Designing a minibinder against soluble cytochrome b562

A site that combines greasy side chains with charged ones poses a chemical problem: a binder must cover the former without cutting the latter off from water or a partner. The target here, soluble cytochrome b562 from Methylococcaceae, offered such a surface, mostly on helices.

Target sequence: MIVMNSFKNALVSLTMAATLFTASTSAFSKPVGEEAVKTAVESTIASLEQAVGMLEKGEDNAAVSKVIGTARQQQKEFRFEVTERQRQRAVNTMVKAQADLKSGNMQPAEQNLRESLASFKEMKAIYDKTH

Starting binder, 69 residues: DEELIEIIIQTIDFIEDDIEDLIGFLYDVIYRPEKEGETKEEILQEIKNQVNFIRIDSENLIELLEKLQ

Co-folded model of the target and the binder:
């Protein structure tokens, strides 16, 4: 099976090492219900819309970044297999937006923030079609 | 102070989330056949992106800890 692909063997080793690292920190992970998943994506969208609005009004970058941090926490419970890769990329875009705000790079910050918001809206639309 | 400590704890939580996301991506790649058309190069690039976010959050944590000095 994996003996034919040394790249896949390397991925398995990396995964095992990373899993051992997190096993001691995530022992109390809770299962999430369908309502918590829907609430998570809705809350994430609301927080990102708030952050966009704050940026448009010229509010302090640290305050905007704090609201983005709230969105990063809220999206954790949006566990939907169909959009899991999209969720991960949208979170990475939020991290980029926070880094841009810290550096004062306002155009990239706004662009990345709006991109993440649009992505979560797409994920919600996909979720709503099957729930 | 208390607000700084709260942000530090939050940043540690983000680092854990970044690692969990990397693990989730790796499991998805290992168990899914190549039917999505992803190349080895695309998979490696996504792994690098995930590792980079771990690095960014870790650098932020270091800066926050320096503020406690």
């Amino acid at each position: 099976m994996i003996v034919m692909n040394s790249f896949k063997n390397a991925l398995v080793s990396l995964t095992m090492a990373a899993t051992l690292f997190t096993a001691s920190t995530s022992a109390f992970s809770k299962p999430v219900g369908e309502e918590a998943v829907k609430t998570a994506v809705e809350s994430t969208i609301a927080s990102l819309e708030q952050a966009v609005g704050m940026l448009e009004k010229g509010e302090d970058n640290a305050a905007v970044s704090k609201v983005i941090g709230t969105a990063r926490q809220q999206q954790k419970e949006f566990r939907f297999e169909v959009t899991e890769r999209q969720r991960q990329r949208a979170v990475n875009t939020m991290v980029k937006a926070q880094a841009d705000l810290k550096s004062g790079n306002m155009q990239p910050a706004e662009q990345n923030l709006r991109e993440s918001l649009a992505s979560f809206k797409e994920m919600k639309a996909i979720y709503d079609k099957t729930h | 102070d208390e607000e700084l400590i709260e942000i530090i704890i939050q940043t540690i939580d983000f680092i854990e989330d970044d690692i969990e996301d990397l693990i989730g991506f790796l499991y998805d790649v290992i168990y899914r056949p190549e039917k999505e058309g992803e190349t080895k190069e695309e998979i490696l690039q996504e792994i690098k992106n995930q590792v980079n976010f771990i690095r960014i959050d870790s650098e932020n944590l270091i800066e926050l800890l320096e503020k406690l000095q």

All structures were computed, and each change in binding was a prediction rather than a measurement. Mutations were always in the binder.

1. The first mutant changed glutamate 36 to glutamine, in the loop between the binder's helices. The starting design had no reliable pose from which to read contacts. The mutation was expected to make little difference, and the start remained the running best. Removing this charge left the pose just as uncertain.

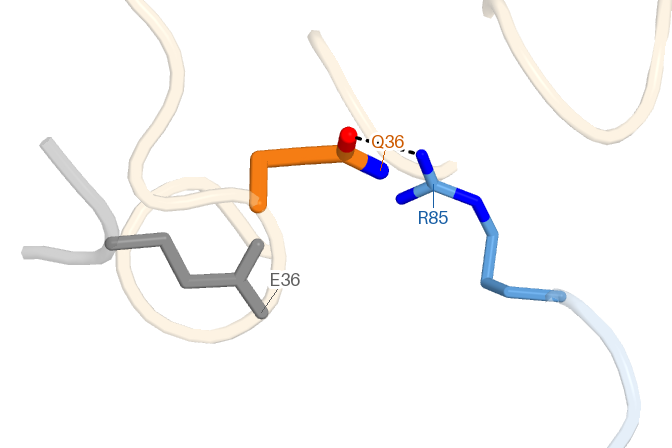
Glutamate 36 to glutamine near target Arg85, with the old binder laid onto the new pose (old side chain gray, new orange, target residues blue). These views use one predicted model apiece and draw its polar contacts as dashes; the text follows the consensus of the predictions, so the two can differ.

2. Next came phenylalanine 53 to methionine, in helix 2, again with no trustworthy earlier contacts. By the model, this mutant was far more likely to bind, and it became the running best. A defined pose appeared, with Met53 against target Val91, Asn92 and Val95. A flexible hydrophobic chain may have fitted this patch better than a rigid ring.

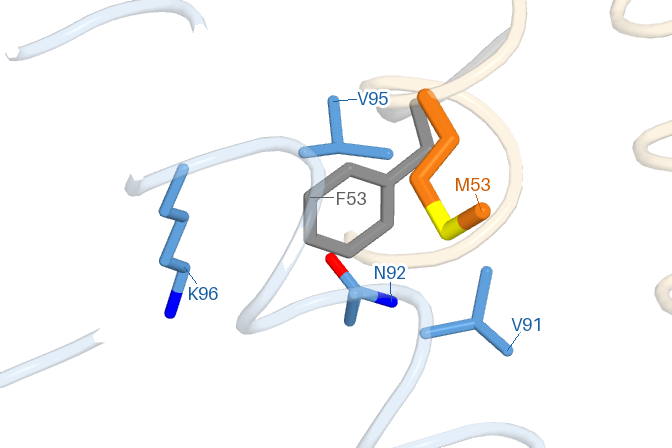
Phenylalanine 53 to methionine, with target Val91, Asn92, Val95 and Lys96.

3. This mutant combined phenylalanine 14 to aspartate and aspartate 28 to tyrosine, in helix 1, with glutamate 34 to glutamine in the loop. Phe14 had rested on target Gly69, Arg72 and Gln73, and both acids had formed salt bridges with Arg85. The set was expected to hurt greatly. Asp14 paired with target Arg72 and Lys76, but Tyr28 merely leaned on Arg85, and Gln34 touched Met4 instead. The new ion pairs apparently could not repay the lost ring and bridges, though no single mutation could be blamed.

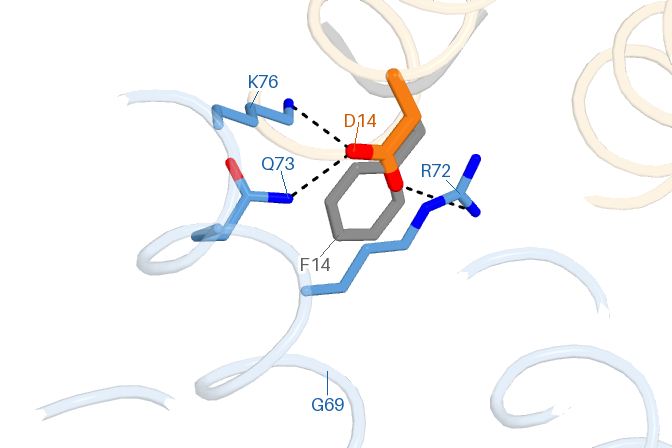
Phenylalanine 14 to aspartate, with target Gly69, Arg72, Gln73 and Lys76.

4. Phenylalanine 14 to tryptophan altered only the ring lying on target Gly69, Arg72 and Gln73. Binding became much less likely, by the model. Trp14 kept the first two contacts but lost Gln73, as did the hydrogen bond from binder Gln10. The larger ring probably fitted poorly and disturbed its neighbour.

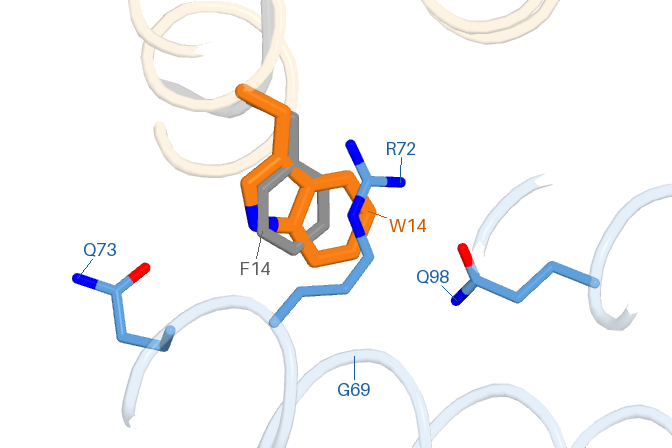
Phenylalanine 14 to tryptophan, with target Gly69, Arg72, Gln73 and Gln98.

5. Phenylalanine 14 to alanine came with valine 29 to glutamate and methionine 53 to glutamate. The old residues had touched the target around Gly69, at Leu11 and around Val91, respectively. Together the mutations were expected to hurt severely. No reliable pose remained, plausibly because three hydrophobic contacts had been shrunk or given a charge at once.

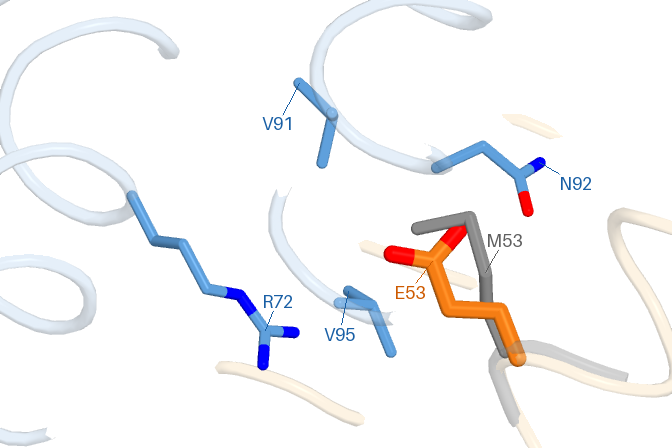
Methionine 53 to glutamate, with the mutant laid onto the earlier pose beside target Arg72, Val91, Asn92 and Val95.

6. Aspartate 21 to tyrosine replaced a helix 1 acid that formed a salt bridge with target Arg87 and a backbone hydrogen bond with Gln88, despite lying near the like-charged Glu84. The model rated this mutant less likely to bind. Tyr21 hydrogen-bonded to target Gln75 and lay against Gln88 and Val91, which perhaps only partly made up for losing Arg87.

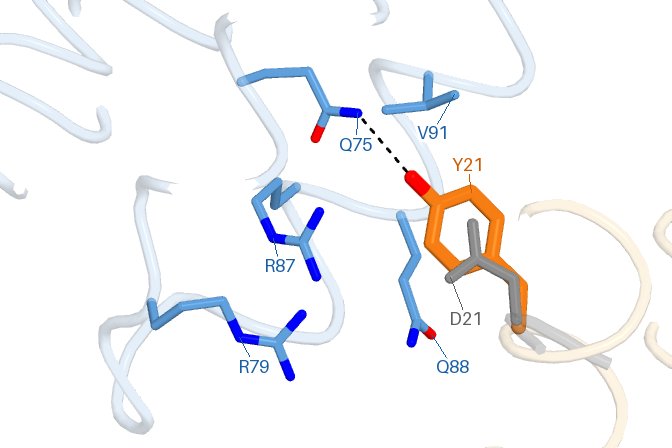
Aspartate 21 to tyrosine, with target Gln75, Arg87, Gln88 and Val91.

7. Glutamine 50 to phenylalanine changed a helix 2 residue that only grazed target Gln88 and Asn92. It was expected to help, and joined Met53 in the running best. Phe50 settled against target Gln88, while binder Ile23, Ile47 and Ile56 gained contacts with target Thr19, Leu14 and Ala99, respectively. The ring likely filled spare room and seated both helices more snugly.

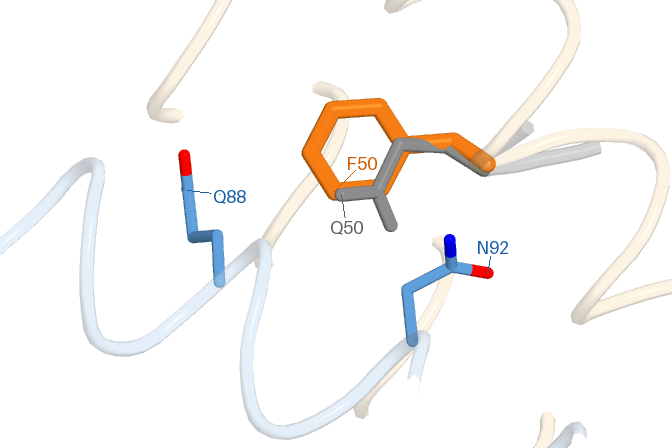
Glutamine 50 to phenylalanine, with target Gln88 and Asn92.

8. Glutamate 36 to leucine removed a loop acid that lay against target Arg85 and paired with its charge. The mutant was about as likely to bind, by the model, and was not kept. Leu36 still touched that arginine, suggesting that nonpolar contact could stand in for this salt bridge.

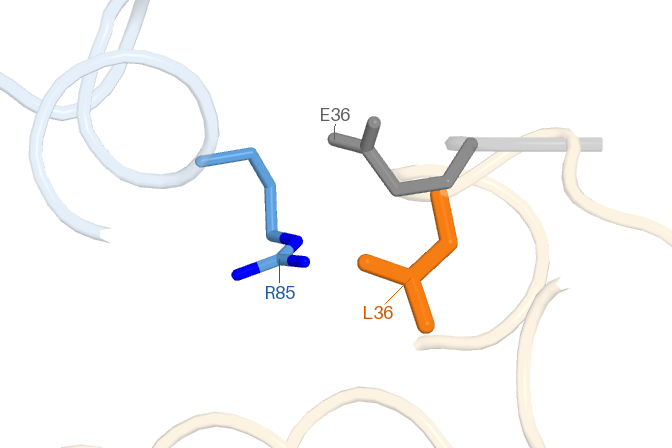
Glutamate 36 to leucine, with target Arg85.

9. Aspartate 21 to serine shortened the residue that engaged target Arg87 and Gln88. This was expected to hurt badly. Ser21 still touched Gln88, but both the salt bridge and the backbone hydrogen bond were gone. Serine was probably too short to reach the arginine and, unlike tyrosine, offered little in exchange.

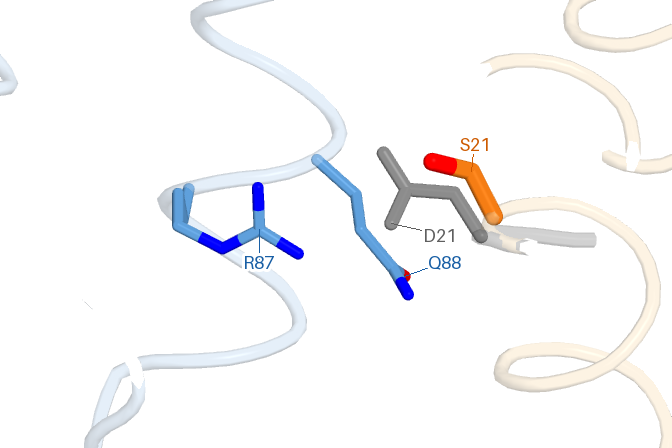
Aspartate 21 to serine, with target Arg87 and Gln88.

10. Glutamate 46 to aspartate trimmed a helix 2 acid paired with target Arg89. By the model, binding became less likely. The salt bridge survived, but binder Ile23 and Ile47 lost touch with target Thr19 and Leu14. Holding the bridge with a shorter chain may have shifted the binder.

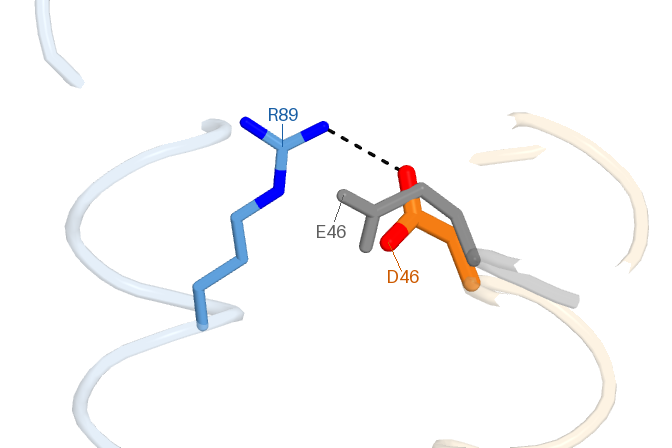
Glutamate 46 to aspartate, with target Arg89.

11. Isoleucine 47 to valine took one carbon from a helix 2 residue resting on target Leu14. It was expected neither to help nor to hurt, and the running best stood. Val47 only brushed that leucine, so the contact probably contributed little.

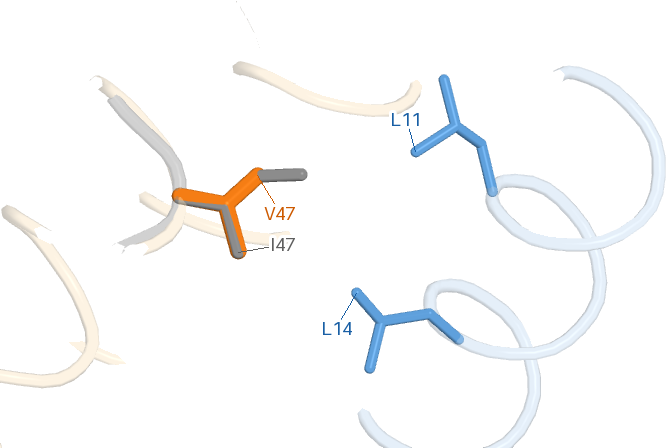
Isoleucine 47 to valine, with target Leu11 and Leu14.

12. Aspartate 21 to asparagine, aspartate 28 to glutamate and isoleucine 47 to leucine came together. The old residues' target partners included Arg87, Arg85 and Leu14, respectively. Predicted binding hardly moved, and none was carried forward. Asn21 hydrogen-bonded to target Arg87, Glu28 lay against Glu84 and Arg85, and Leu47 grazed Leu11. A neutral link to Arg87 may have sufficed, although the other mutations could have masked a cost.

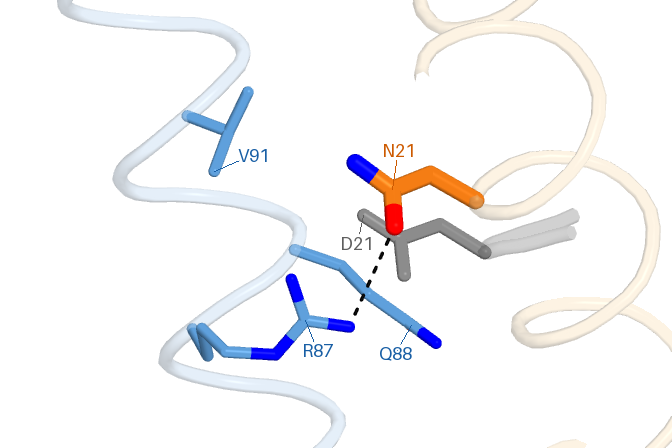
Aspartate 21 to asparagine, with target Arg87, Gln88 and Val91.

13. Lysine 35 to glutamate reversed a loop charge that had paired with target Glu81. The model found binding about equally likely, so lysine stayed. Glu35 had no lasting target contact, suggesting that the old bridge was dispensable, as water-exposed ion pairs often are.

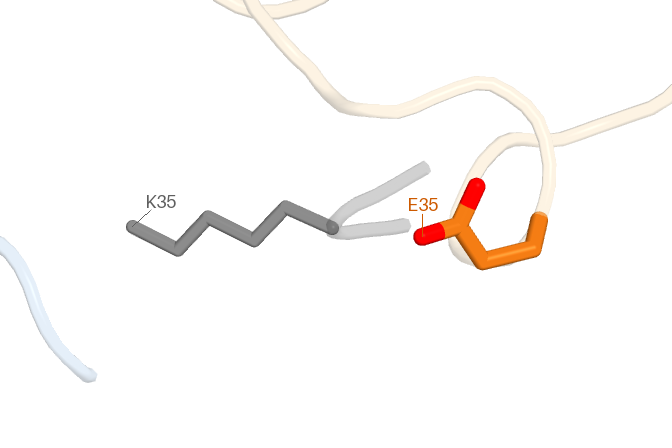
Lysine 35 to glutamate, with the old binder laid onto the new pose and no target residue near enough to draw.

14. Isoleucine 30 to valine shrank a helix 1 residue touching target Leu11 and Val12. Little effect was expected, and the running best was unchanged. Val30 kept both contacts, so either branched side chain seemed adequate.

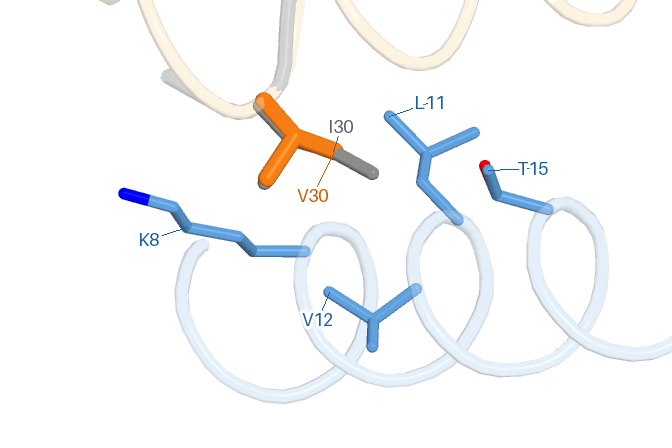
Isoleucine 30 to valine, with target Lys8, Leu11, Val12 and Thr15.

15. Helix 1 received glutamine 10 to tyrosine, aspartate 18 to tryptophan and glycine 24 to threonine. Gln10 had hydrogen-bonded to target Gln73, Asp18 had paired with Arg72, and Gly24 had skimmed Gln88. This mutant was far less likely to bind, by the model. Tyr10 touched target Gln73 without the hydrogen bond, Trp18 reached Val91, Asn92 and Val95, and Thr24 met Glu84. Lost polar bonds or crowding of the patch used by binder Met53 could have been responsible, but the effects were not separated.

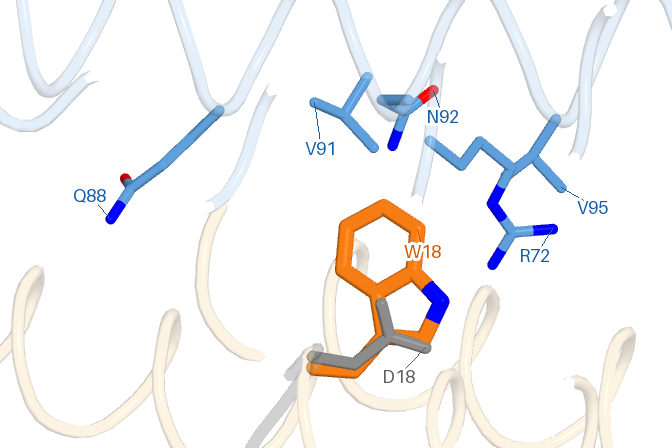
Aspartate 18 to tryptophan, with target Arg72, Gln88, Val91, Asn92 and Val95.

16. Aspartate 18 to valine was combined with glutamate 36 to leucine and glutamate 46 to aspartate. The old acids had paired with target Arg72, Arg85 and Arg89, respectively. The combination was expected to help and became the running best. Val18 only brushed target Arg72, Leu36 lay against Arg85, and Asp46 bridged both Arg85 and Arg89. Binder Val29 and Asn49 also gained contacts with target Leu11 and Asn92. Alone, Leu36 had been neutral and Asp46 unfavorable, so the gain may have come from Val18, never tested singly, or from the mutations cooperating.

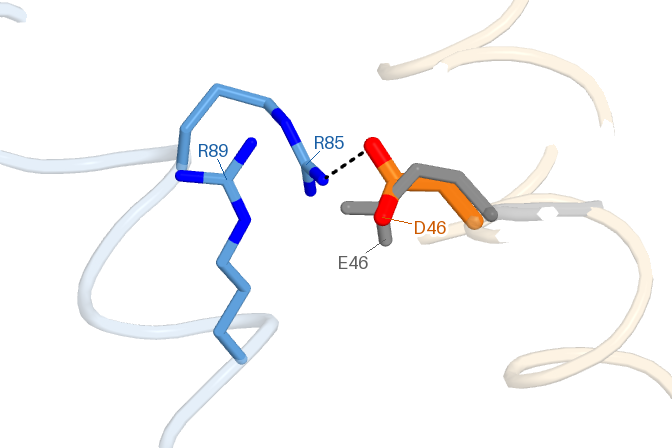
Glutamate 46 to aspartate, with target Arg85 and Arg89.

That mutant was the best overall, carrying Val18, Leu36, Asp46, Phe50 and Met53, and by the model it was far more likely to bind than the start.

Final sequence: DEELIEIIIQTIDFIEDVIEDLIGFLYDVIYRPEKLGETKEEILQDIKNFVNMIRIDSENLIELLEKLQ

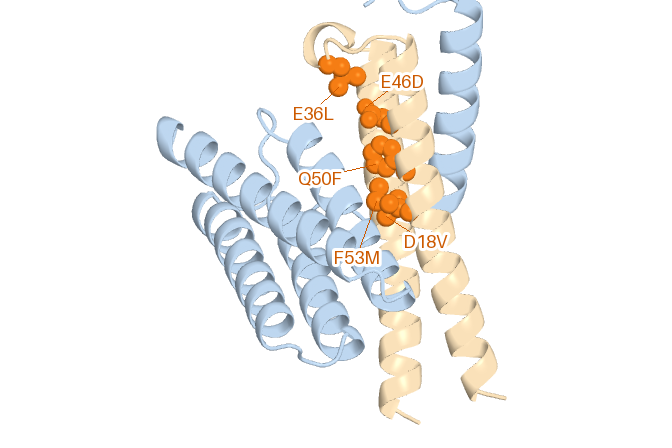
The whole final complex, with the target pale blue, the binder pale orange and side chains that differ from the start as orange spheres.

Against this target, the predictions favored well-sized hydrophobic side chains on the binder: methionine at 53 against target Val91 and Val95, phenylalanine at 50 against Gln88, and phenylalanine at 14 over Gly69, Arg72 and Gln73. They also favored a polar partner for target Arg87 at binder position 21, either aspartate or possibly asparagine. In the final model, binder Leu26, Val29 and Ile30 covered the target's greasy stretch from Leu11 to Thr15, while acids met Arg72, Lys76, Arg85 and Arg89.

Binder positions 30 and 47 tolerated valine, and loop positions 35 and 36 tolerated changes of charge. The predictions went against tryptophan at 14, serine or tyrosine at 21, aspartate at 46 on its own, and combinations that put charge on hydrophobic contacts or added bulk at 10, 18 and 24 together.